# Fitting a minibinder to the loops of a Rieske protein

How do you hold on to a surface made mostly of loops? Our site, on a Rieske (2Fe-2S) protein from Hyphomicrobiaceae, mixes exposed backbone with prolines, aromatic rings and charges of both signs. A binder has to cover the greasy parts while paying back the polar groups for the water they lose.

Here is the target: MADSKELHAGALEALPIGAVKTFTSGRREIGVLRLKDGSVHAFRNHCPHKGAPMCAGKLTGTMLPSAPGTLEYGLDGLVLRCPWHGYEFDVRTGRRPFTDSAMSMRVYPVAIRDGEVYVDLSPRKSSNGAKS

And here is our 63-residue starting binder: GNNPIIINIIFREPGSKQIVKEITVVLPKSELKEALEIVKEQKKDLLKRFPGYSEKDITVEVL

Predicted structure:
């Protein structure tokens, strides 16, 4: 068993833009996706609310804060919506947009080395680790 | 048996009635109280994000 918790998520070129690929590492399921800007993001396939499979969620945008008559859509392709209860999470940070809620989706650092994607599953230094 | 509770929260523009946002909540029937609390939280978040709207602009449907 390796001392580090690193997931090899395959070749970068194997990640189509906007598609979520799911990987298993031990008892954790990890979603990996590539955004329109080419960046790669990784998240736990586990909604922080009640454990919904976030990989089954929709990756869209959301309506921005606005008054009547001034509707504005934004964050296109950046917001992952929980398939069970509709909670929204920014895939880059794991945080919910435009709310005071501290509820967040676990996200993991990603490194690209020699065209291959690696996900750092090590415990975060300042927060709870992965839930089981 | 195990049919889920499916709730749609539909948020509309007061004049045009255009749908601004639609949220689907899915829970087991055994969790009705949880479903009601989630609906409360989602409505509160909607009204905070969209100033100048009110609860009358939000429709809650149980499917």
């Amino acid at each position: 068993m390796a001392d580090s918790k690193e997931l090899h998520a395959g070749a970068l070129e194997a990640l189509p833009i906007g598609a979520v690929k799911t990987f298993t590492s031990g008892r954790r399921e990890i979603g990996v996706l590539r955004l329109k800007d080419g960046s790669v993001h990784a998240f736990r396939n586990h909604c922080p609310h009640k454990g919904a499979p976030m990989c089954a969620g929709k990756l869209t945008g959301t309506m921005l804060p606005s008054a009547p008559g001034t509707l504005e859509y934004g964050l296109d392709g950046l917001v992952l919506r929980c398939p069970w209860h509709g909670y929204e999470f920014d895939v880059r940070t794991g945080r919910r947009p435009f709310t005071d809620s501290a509820m967040s989706m676990r996200v993991y650092p990603v490194a690209i080395r020699d065209g291959e994607v690696y996900v750092d599953l090590s415990p975060r230094k300042s927060s709870n680790g992965a839930k089981s | 048996g195990n049919n889920p509770i499916i709730i749609n929260i539909i948020f509309r523009e007061p004049g045009s009635k255009q749908i601004v946002k639609e949220i689907t909540v899915v829970l087991p029937k055994s969790e009705l109280k949880e479903a009601l609390e989630i609906v409360k939280e989602q409505k509160k978040d909607l009204l905070k994000r969209f100033p100048g709207y009110s609860e009358k602009d939000i429709t809650v449907e149980v499917l």

Every structure and binding outcome here is predicted by computer, and none is measured. Each round edits the best design so far, which we call the parent sequence, and is judged against it. Edits are always on the binder.

## The loop after strand 1, and helix 1

Round 1 makes E13→K, Q42→M and K48→M, and the design ranks worse. In the parent sequence, loop residue E13 hydrogen-bonds to the backbone of target G69. On helix 1, Q42 bonds to the backbone of target H85, and K48 forms a salt bridge with target D100. The variant has no reliable placement on the target. Changing three polar anchors together may be too much, but we can't single one out.

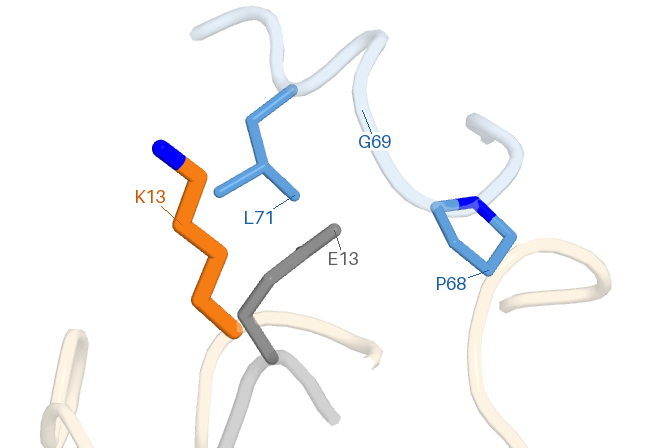
E13→K, laid onto the earlier design's pose near target P68, G69 and L71, with the old side chain gray, the new one orange and target residues blue. The close-ups each come from a single predicted structure, whose polar contacts are dashed; the text counts only contacts that most of the models share.

Round 2 tries D45→E on the helix, and predicted binding is essentially unchanged. Both acids form a salt bridge with target R96, whose flexible side chain can presumably meet either length. The parent sequence stays.

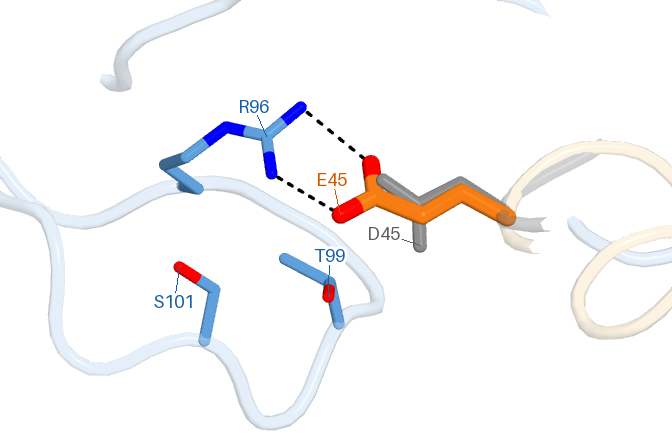
D45→E beside target R96, T99 and S101.

Round 3 pairs E13→Q with D45→E, and this is predicted to strengthen binding. Q13 trades the hydrogen bond for packing against target G69 and L71, while E45 holds target R96. Binder Q18 now touches target L71, and binder F50 takes over target P65 from binder R49, though binder E41 loses its salt bridge to target R96. Since D45→E alone made little difference, the glutamine is the likelier cause: a neutral amide should be easier to tuck against a loop than an acid. Both edits carry forward.

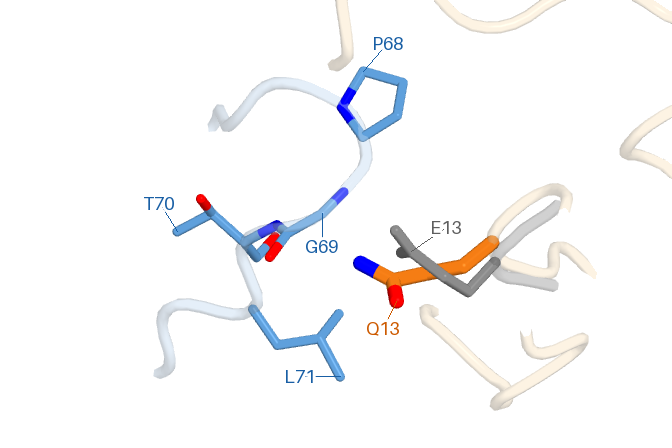
E13→Q among target P68, G69, T70 and L71.

## Around target W84 and H85

In round 4 we have Q13→K, V26→K and V62→I, and the ranking falls sharply. Q13 had rested on target G69 and L71, V26 in strand 2 had paired its backbone with target W84, and V62 in strand 3 had no lasting contact. No dependable complex emerges. Either new positive charge might be poorly accommodated, but the effects can't be separated.

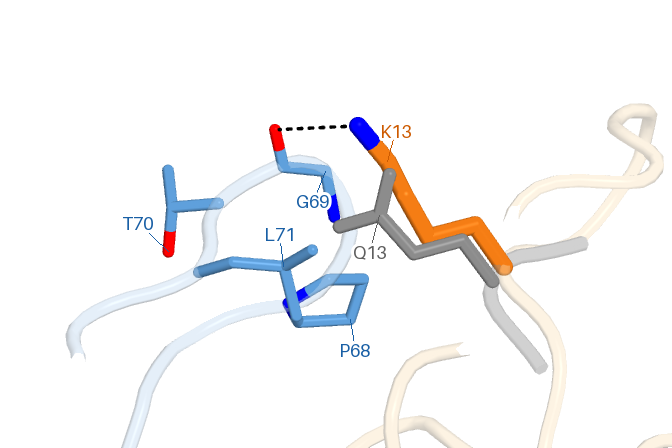
Q13→K with target P68, G69, T70 and L71.

Round 5 combines L27→I, Q42→Y and K48→H, which together are predicted to weaken binding greatly. The parent sequence puts L27 against target H85, Q42 against that residue's backbone and target Y87, and K48 beside target D100. The variant's position is uncertain. A bulky tyrosine may not reproduce the amide's hydrogen bond, and a mostly neutral histidine is a poor partner for an acid, though neither edit is tested alone.

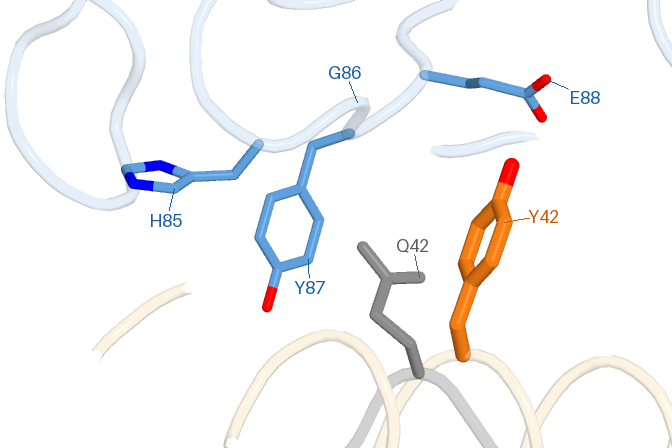
Q42→Y beside target H85, G86, Y87 and E88.

Round 6 makes only Q42→R, and it ranks far worse. The glutamine had bonded to the target H85 backbone and leaned on target Y87; with arginine, the model finds no convincing complex. Extra length and a positive charge near target R96 may be hard to fit in this particular parent sequence, which we keep.

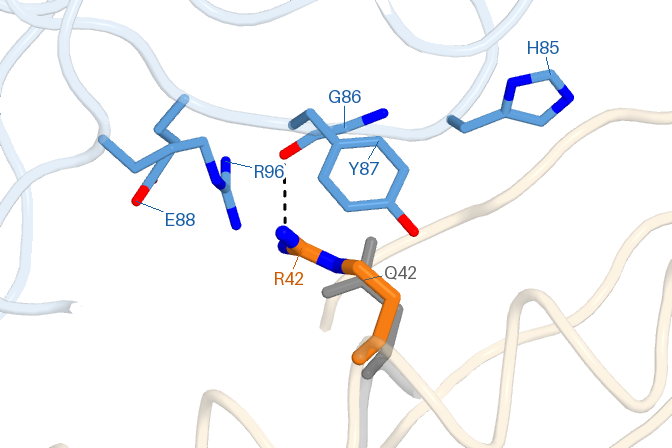
Q42→R with target H85, G86, Y87, E88 and R96.

## The target loop from M63 to L71

With Y53→V, round 7 is predicted to weaken binding severely. The tyrosine, in the loop after the helix, lies against target A67 and P68, and the variant can't be placed with confidence. Aromatic rings stack well on proline, and a short, branched valine probably can't cover that surface.

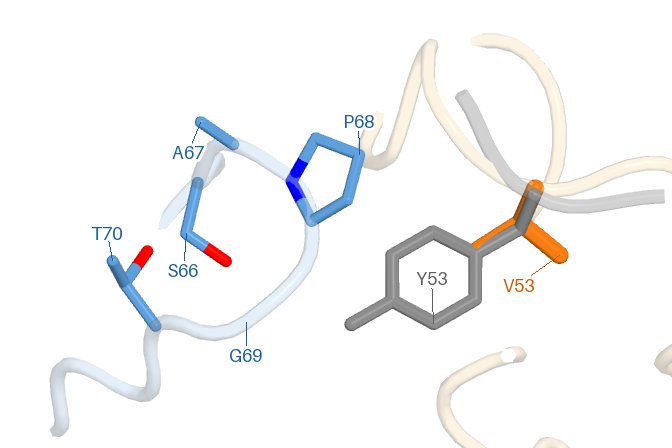
Y53→V along target S66 to T70.

Round 8 brings P14→R, Q18→R and E22→D, and the result ranks much worse. In the binder's loop, P14 had packed on target P68, whereas R14 has no stable partner. R18 keeps the contact with target L71, and strand residue 22 only grazes target R81 either way. Binder R49 regains target P65, but binder Y53 slips off target A67. Thinner coverage of this target loop is a plausible cause.

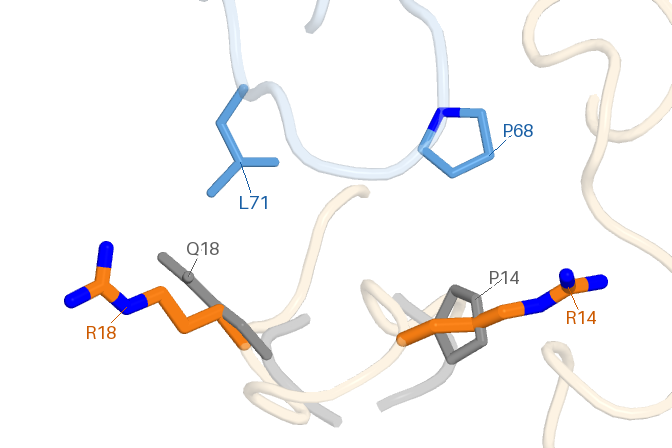
Q18→R and P14→R near target P68 and L71.

Round 9 introduces Q13→D, V26→P and L36→K, and predicted binding is far weaker. No trustworthy arrangement remains. Aspartate puts a short acid where Q13 met target G69 and L71, while L36 on the helix had no regular target contact. Proline lacks a backbone NH and fits strands poorly, so it could disrupt the pairing of V26 with target W84, although the other edits may share the blame.

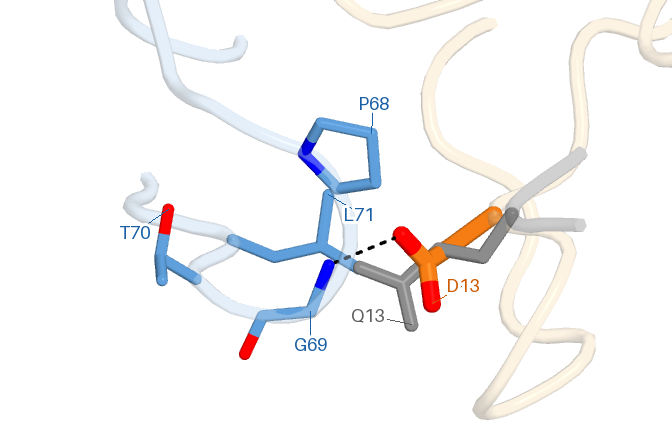
Q13→D facing target P68, G69, T70 and L71.

Round 10 is F50→Y, just past the helix, and it ranks worse. The phenylalanine packs against target M63, L64 and P65. Tyrosine adds a hydrogen bond to the M63 backbone but gives up L64, and binder K21 picks up a bond to target T62. A hydroxyl must shed water to make such a bond, so it need not bring a net gain. The parent sequence keeps F50.

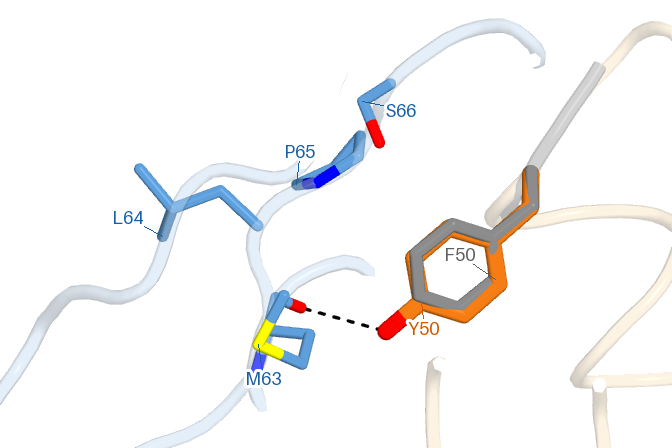
F50→Y against target M63, L64, P65 and S66.

## Helix 1 and the neighboring strands

Round 11 shortens a helix side chain with I38→V, an edit predicted to strengthen binding. Isoleucine touches target H49 and H85; valine touches target H85 and Y87. Binder E34 exchanges its salt bridge to target K50 for a hydrogen bond to target H85, binder K21 bonds to target T62, and binder R49 reaches target P65. Removing one methyl group may let the helix settle more comfortably. V38 joins the parent sequence.

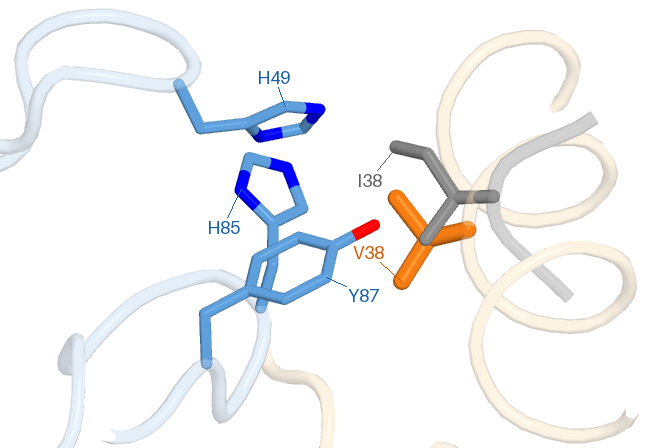
I38→V among target H49, H85 and Y87.

For round 12, the edits are P51→A and G52→A, and the design ranks far worse. These loop residues only brush the target around P68, yet without them the complex is no longer reliably predicted. Proline and glycine often shape tight turns, so I suspect they help position binder F50 and Y53.

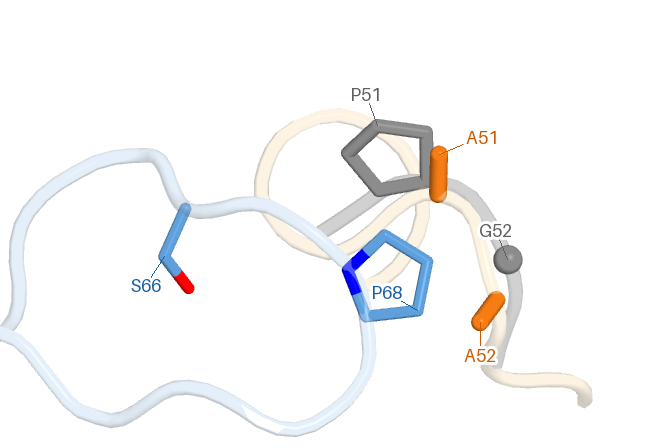
G52→A and P51→A near target S66 and P68.

Round 13 couples Q42→R with G52→D and is predicted to weaken binding substantially. Q42 had engaged target H85 and Y87, with G52 skimming target P68, and the variant has no credible fit. Aspartate could strain the turn, but the arginine has already been costly alone, so we learn little about position 52.

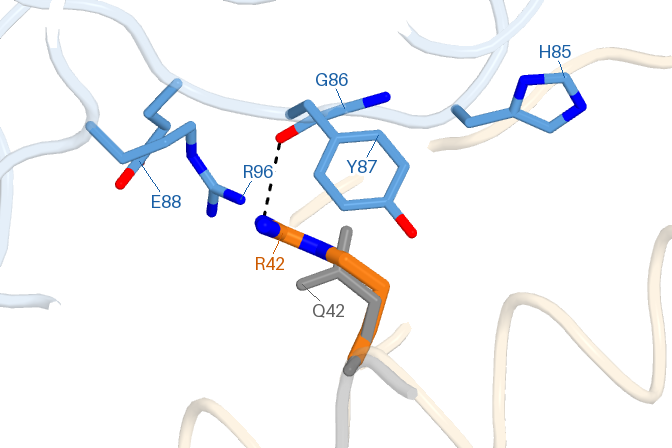
Q42→R near target H85, G86, Y87, E88 and R96.

Round 14 applies Q42→R by itself to the parent sequence carrying V38, and again it ranks much worse. The glutamine's hold on the target H85 backbone and Y87 gives way to an uncertain complex. Trimming position 38 is evidently not enough to accommodate arginine.

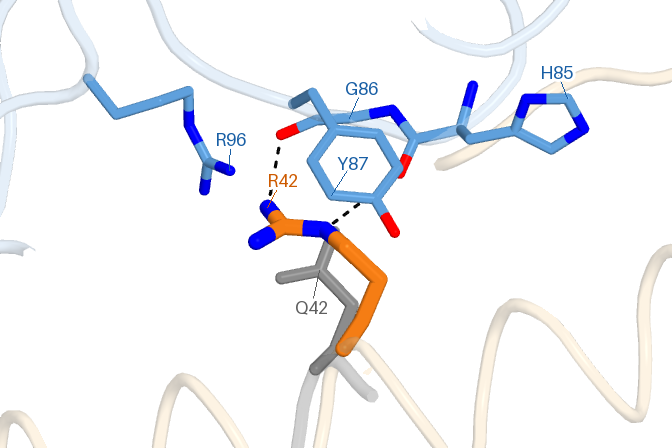
Q42→R alongside target H85, G86, Y87 and R96.

Round 15 makes F11→L in strand 1, and the design ranks better. Neither side chain has a persistent target contact. Elsewhere, binder K21 swaps its bond to target T62 for packing on target M63, and binder E41 gains a hydrogen bond to target Y87. The contacts don't really explain the gain, though a shift in the binder's own packing might. We carry L11 forward.

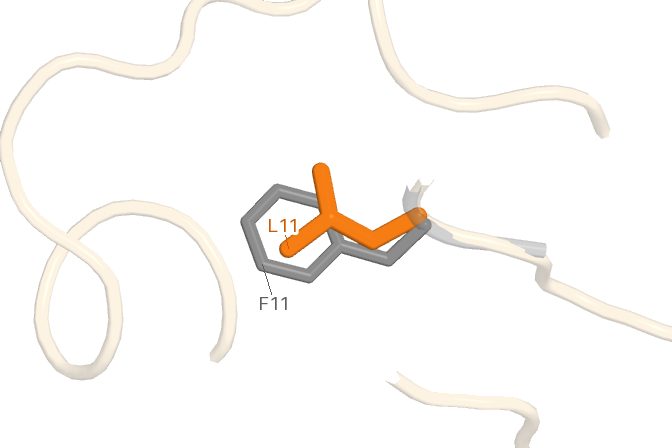
F11→L, with no target residue close enough to be drawn.

Round 16 combines K21→F, L27→A and Q42→R, and the set is predicted to strengthen binding. In strand 2, K21 had a salt bridge with target E88 but sat near the like charge of target R81; F21 simply packs on target M63 and E88. A27 drops the leucine's contact with target H85. R42 bonds to the backbones of target H85 and G86 and lies against target Y87, despite having target R96 nearby. Binder E34 and E41 lose some contacts.

Why is arginine tolerated now? The smaller A27, the removal of the K21 charge or the inherited L11 might make the difference, but no variant separates them. All three new edits enter the parent sequence.

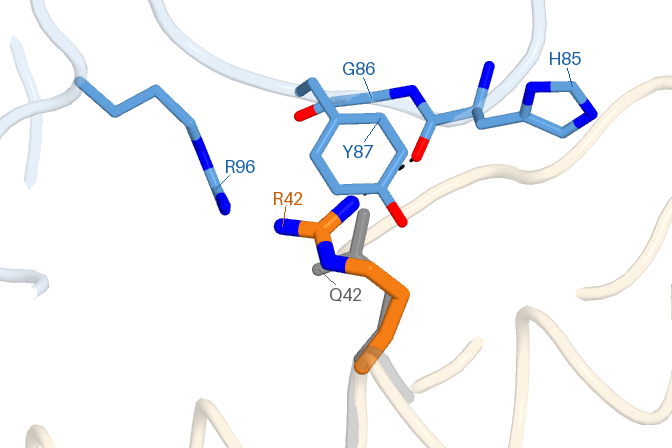
Q42→R surrounded by target H85, G86, Y87 and R96.

## Binder contacts along target T62 to T70

Round 17 makes R49→V and Y53→M, and predicted binding weakens drastically. R49, on the helix, had hydrogen-bonded to target T62 and the M63 backbone, formed a salt bridge with target E88 and packed on target F98. Valine can't supply those polar interactions, and methionine offers no ring for target A67 and P68. Either loss could explain why the variant finds no secure placement.

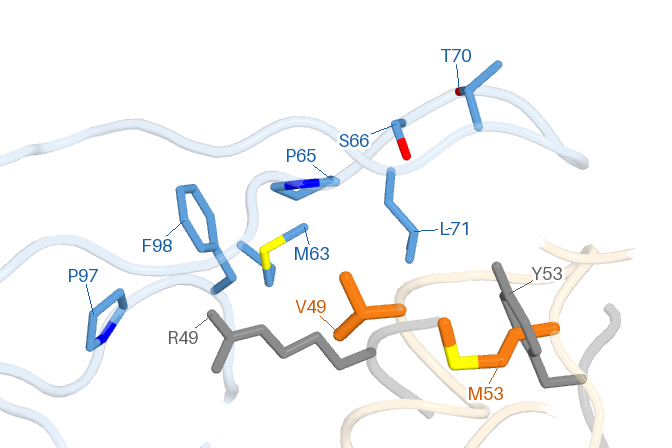
R49→V and Y53→M near target M63, P65, S66, T70, L71, P97 and F98.

Round 18 returns to F50→Y, which this time ranks about level. Tyrosine keeps target M63 and P65, adds L64 and bonds to the M63 backbone, while binder Q13 loses its bond to target G69. In neither setting does the hydroxyl bring a net benefit, so F50 stays.

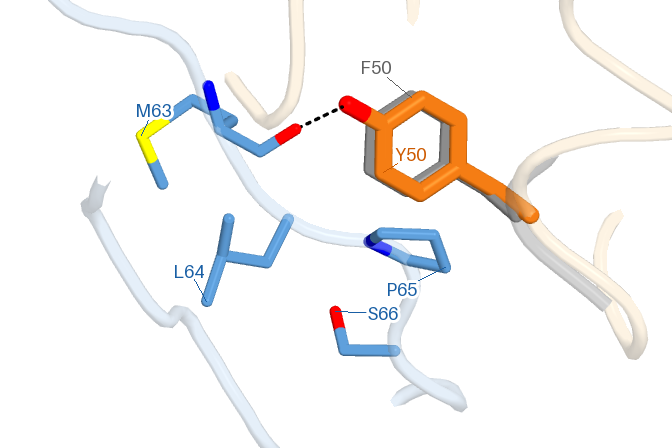
F50→Y beside target M63, L64, P65 and S66.

Round 19 tests Q13→E with V26→I, and the pair is predicted to weaken binding. By now Q13 bonds to the backbones of target G69 and T70; E13 keeps G69 and touches P68, but loses T70. I26 preserves the backbone pairing with target W84. Binder R49 gains target P65, while binder R42 loses target G86. The result fits a preference for the neutral amide, though the isoleucine may contribute. The parent sequence stands.

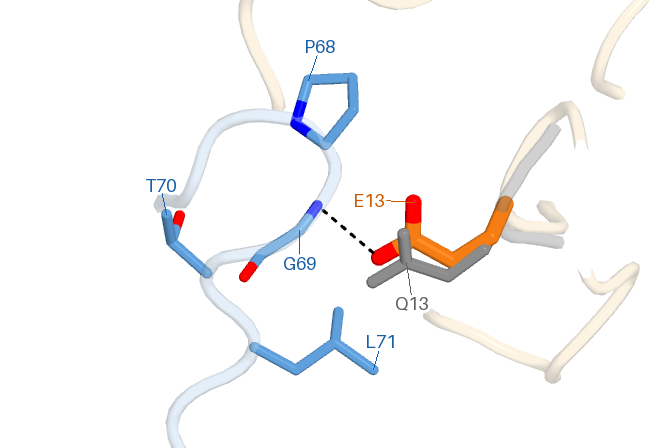
Q13→E next to target P68, G69, T70 and L71.

## What this target wants

The best design overall comes from round 16 and carries F11→L, E13→Q, K21→F, L27→A, I38→V, Q42→R and D45→E. It ranks far better than the start, and its interface is predicted with confidence.

Its sequence is: GNNPIIINIILRQPGSKQIVFEITVVAPKSELKEALEVVKERKKELLKRFPGYSEKDITVEVL

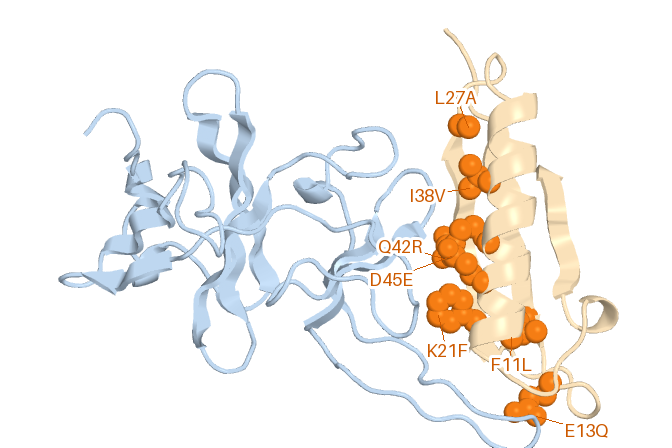
The whole final complex, with the target pale blue, the binder pale orange and side chains that differ from the start as orange spheres.

Along the target's M63 to L71 loop, the predictions favor broad packing and a neutral hydrogen-bonding partner. Binder F50 covers target M63 and P65, binder Y53 and P14 meet target P68, and binder Q18 and V20 rest on target L71. An amide at binder position 13 suits the backbone of target G69 and T70.

Around target H85, they favor compact hydrophobic side chains, binder V25 and V38, and a strand backbone at binder position 26 that pairs with target W84. Binder position 42 appears to need a hydrogen-bond donor, with arginine favored only in the design that also has L11, F21 and A27. That F21 packs on target M63 and E88. The favored charges are binder R49 for target E88, and acids at binder positions 34 and 45 for target K50 and R96.

The predictions argue against shrinking binder Y53 or replacing the P51 and G52 turn, and they give no reward for a hydroxyl on F50. More tentatively, since these edits came in groups, they disfavor a charge at binder position 13, lysine or proline at 26, and giving up P14 or R49.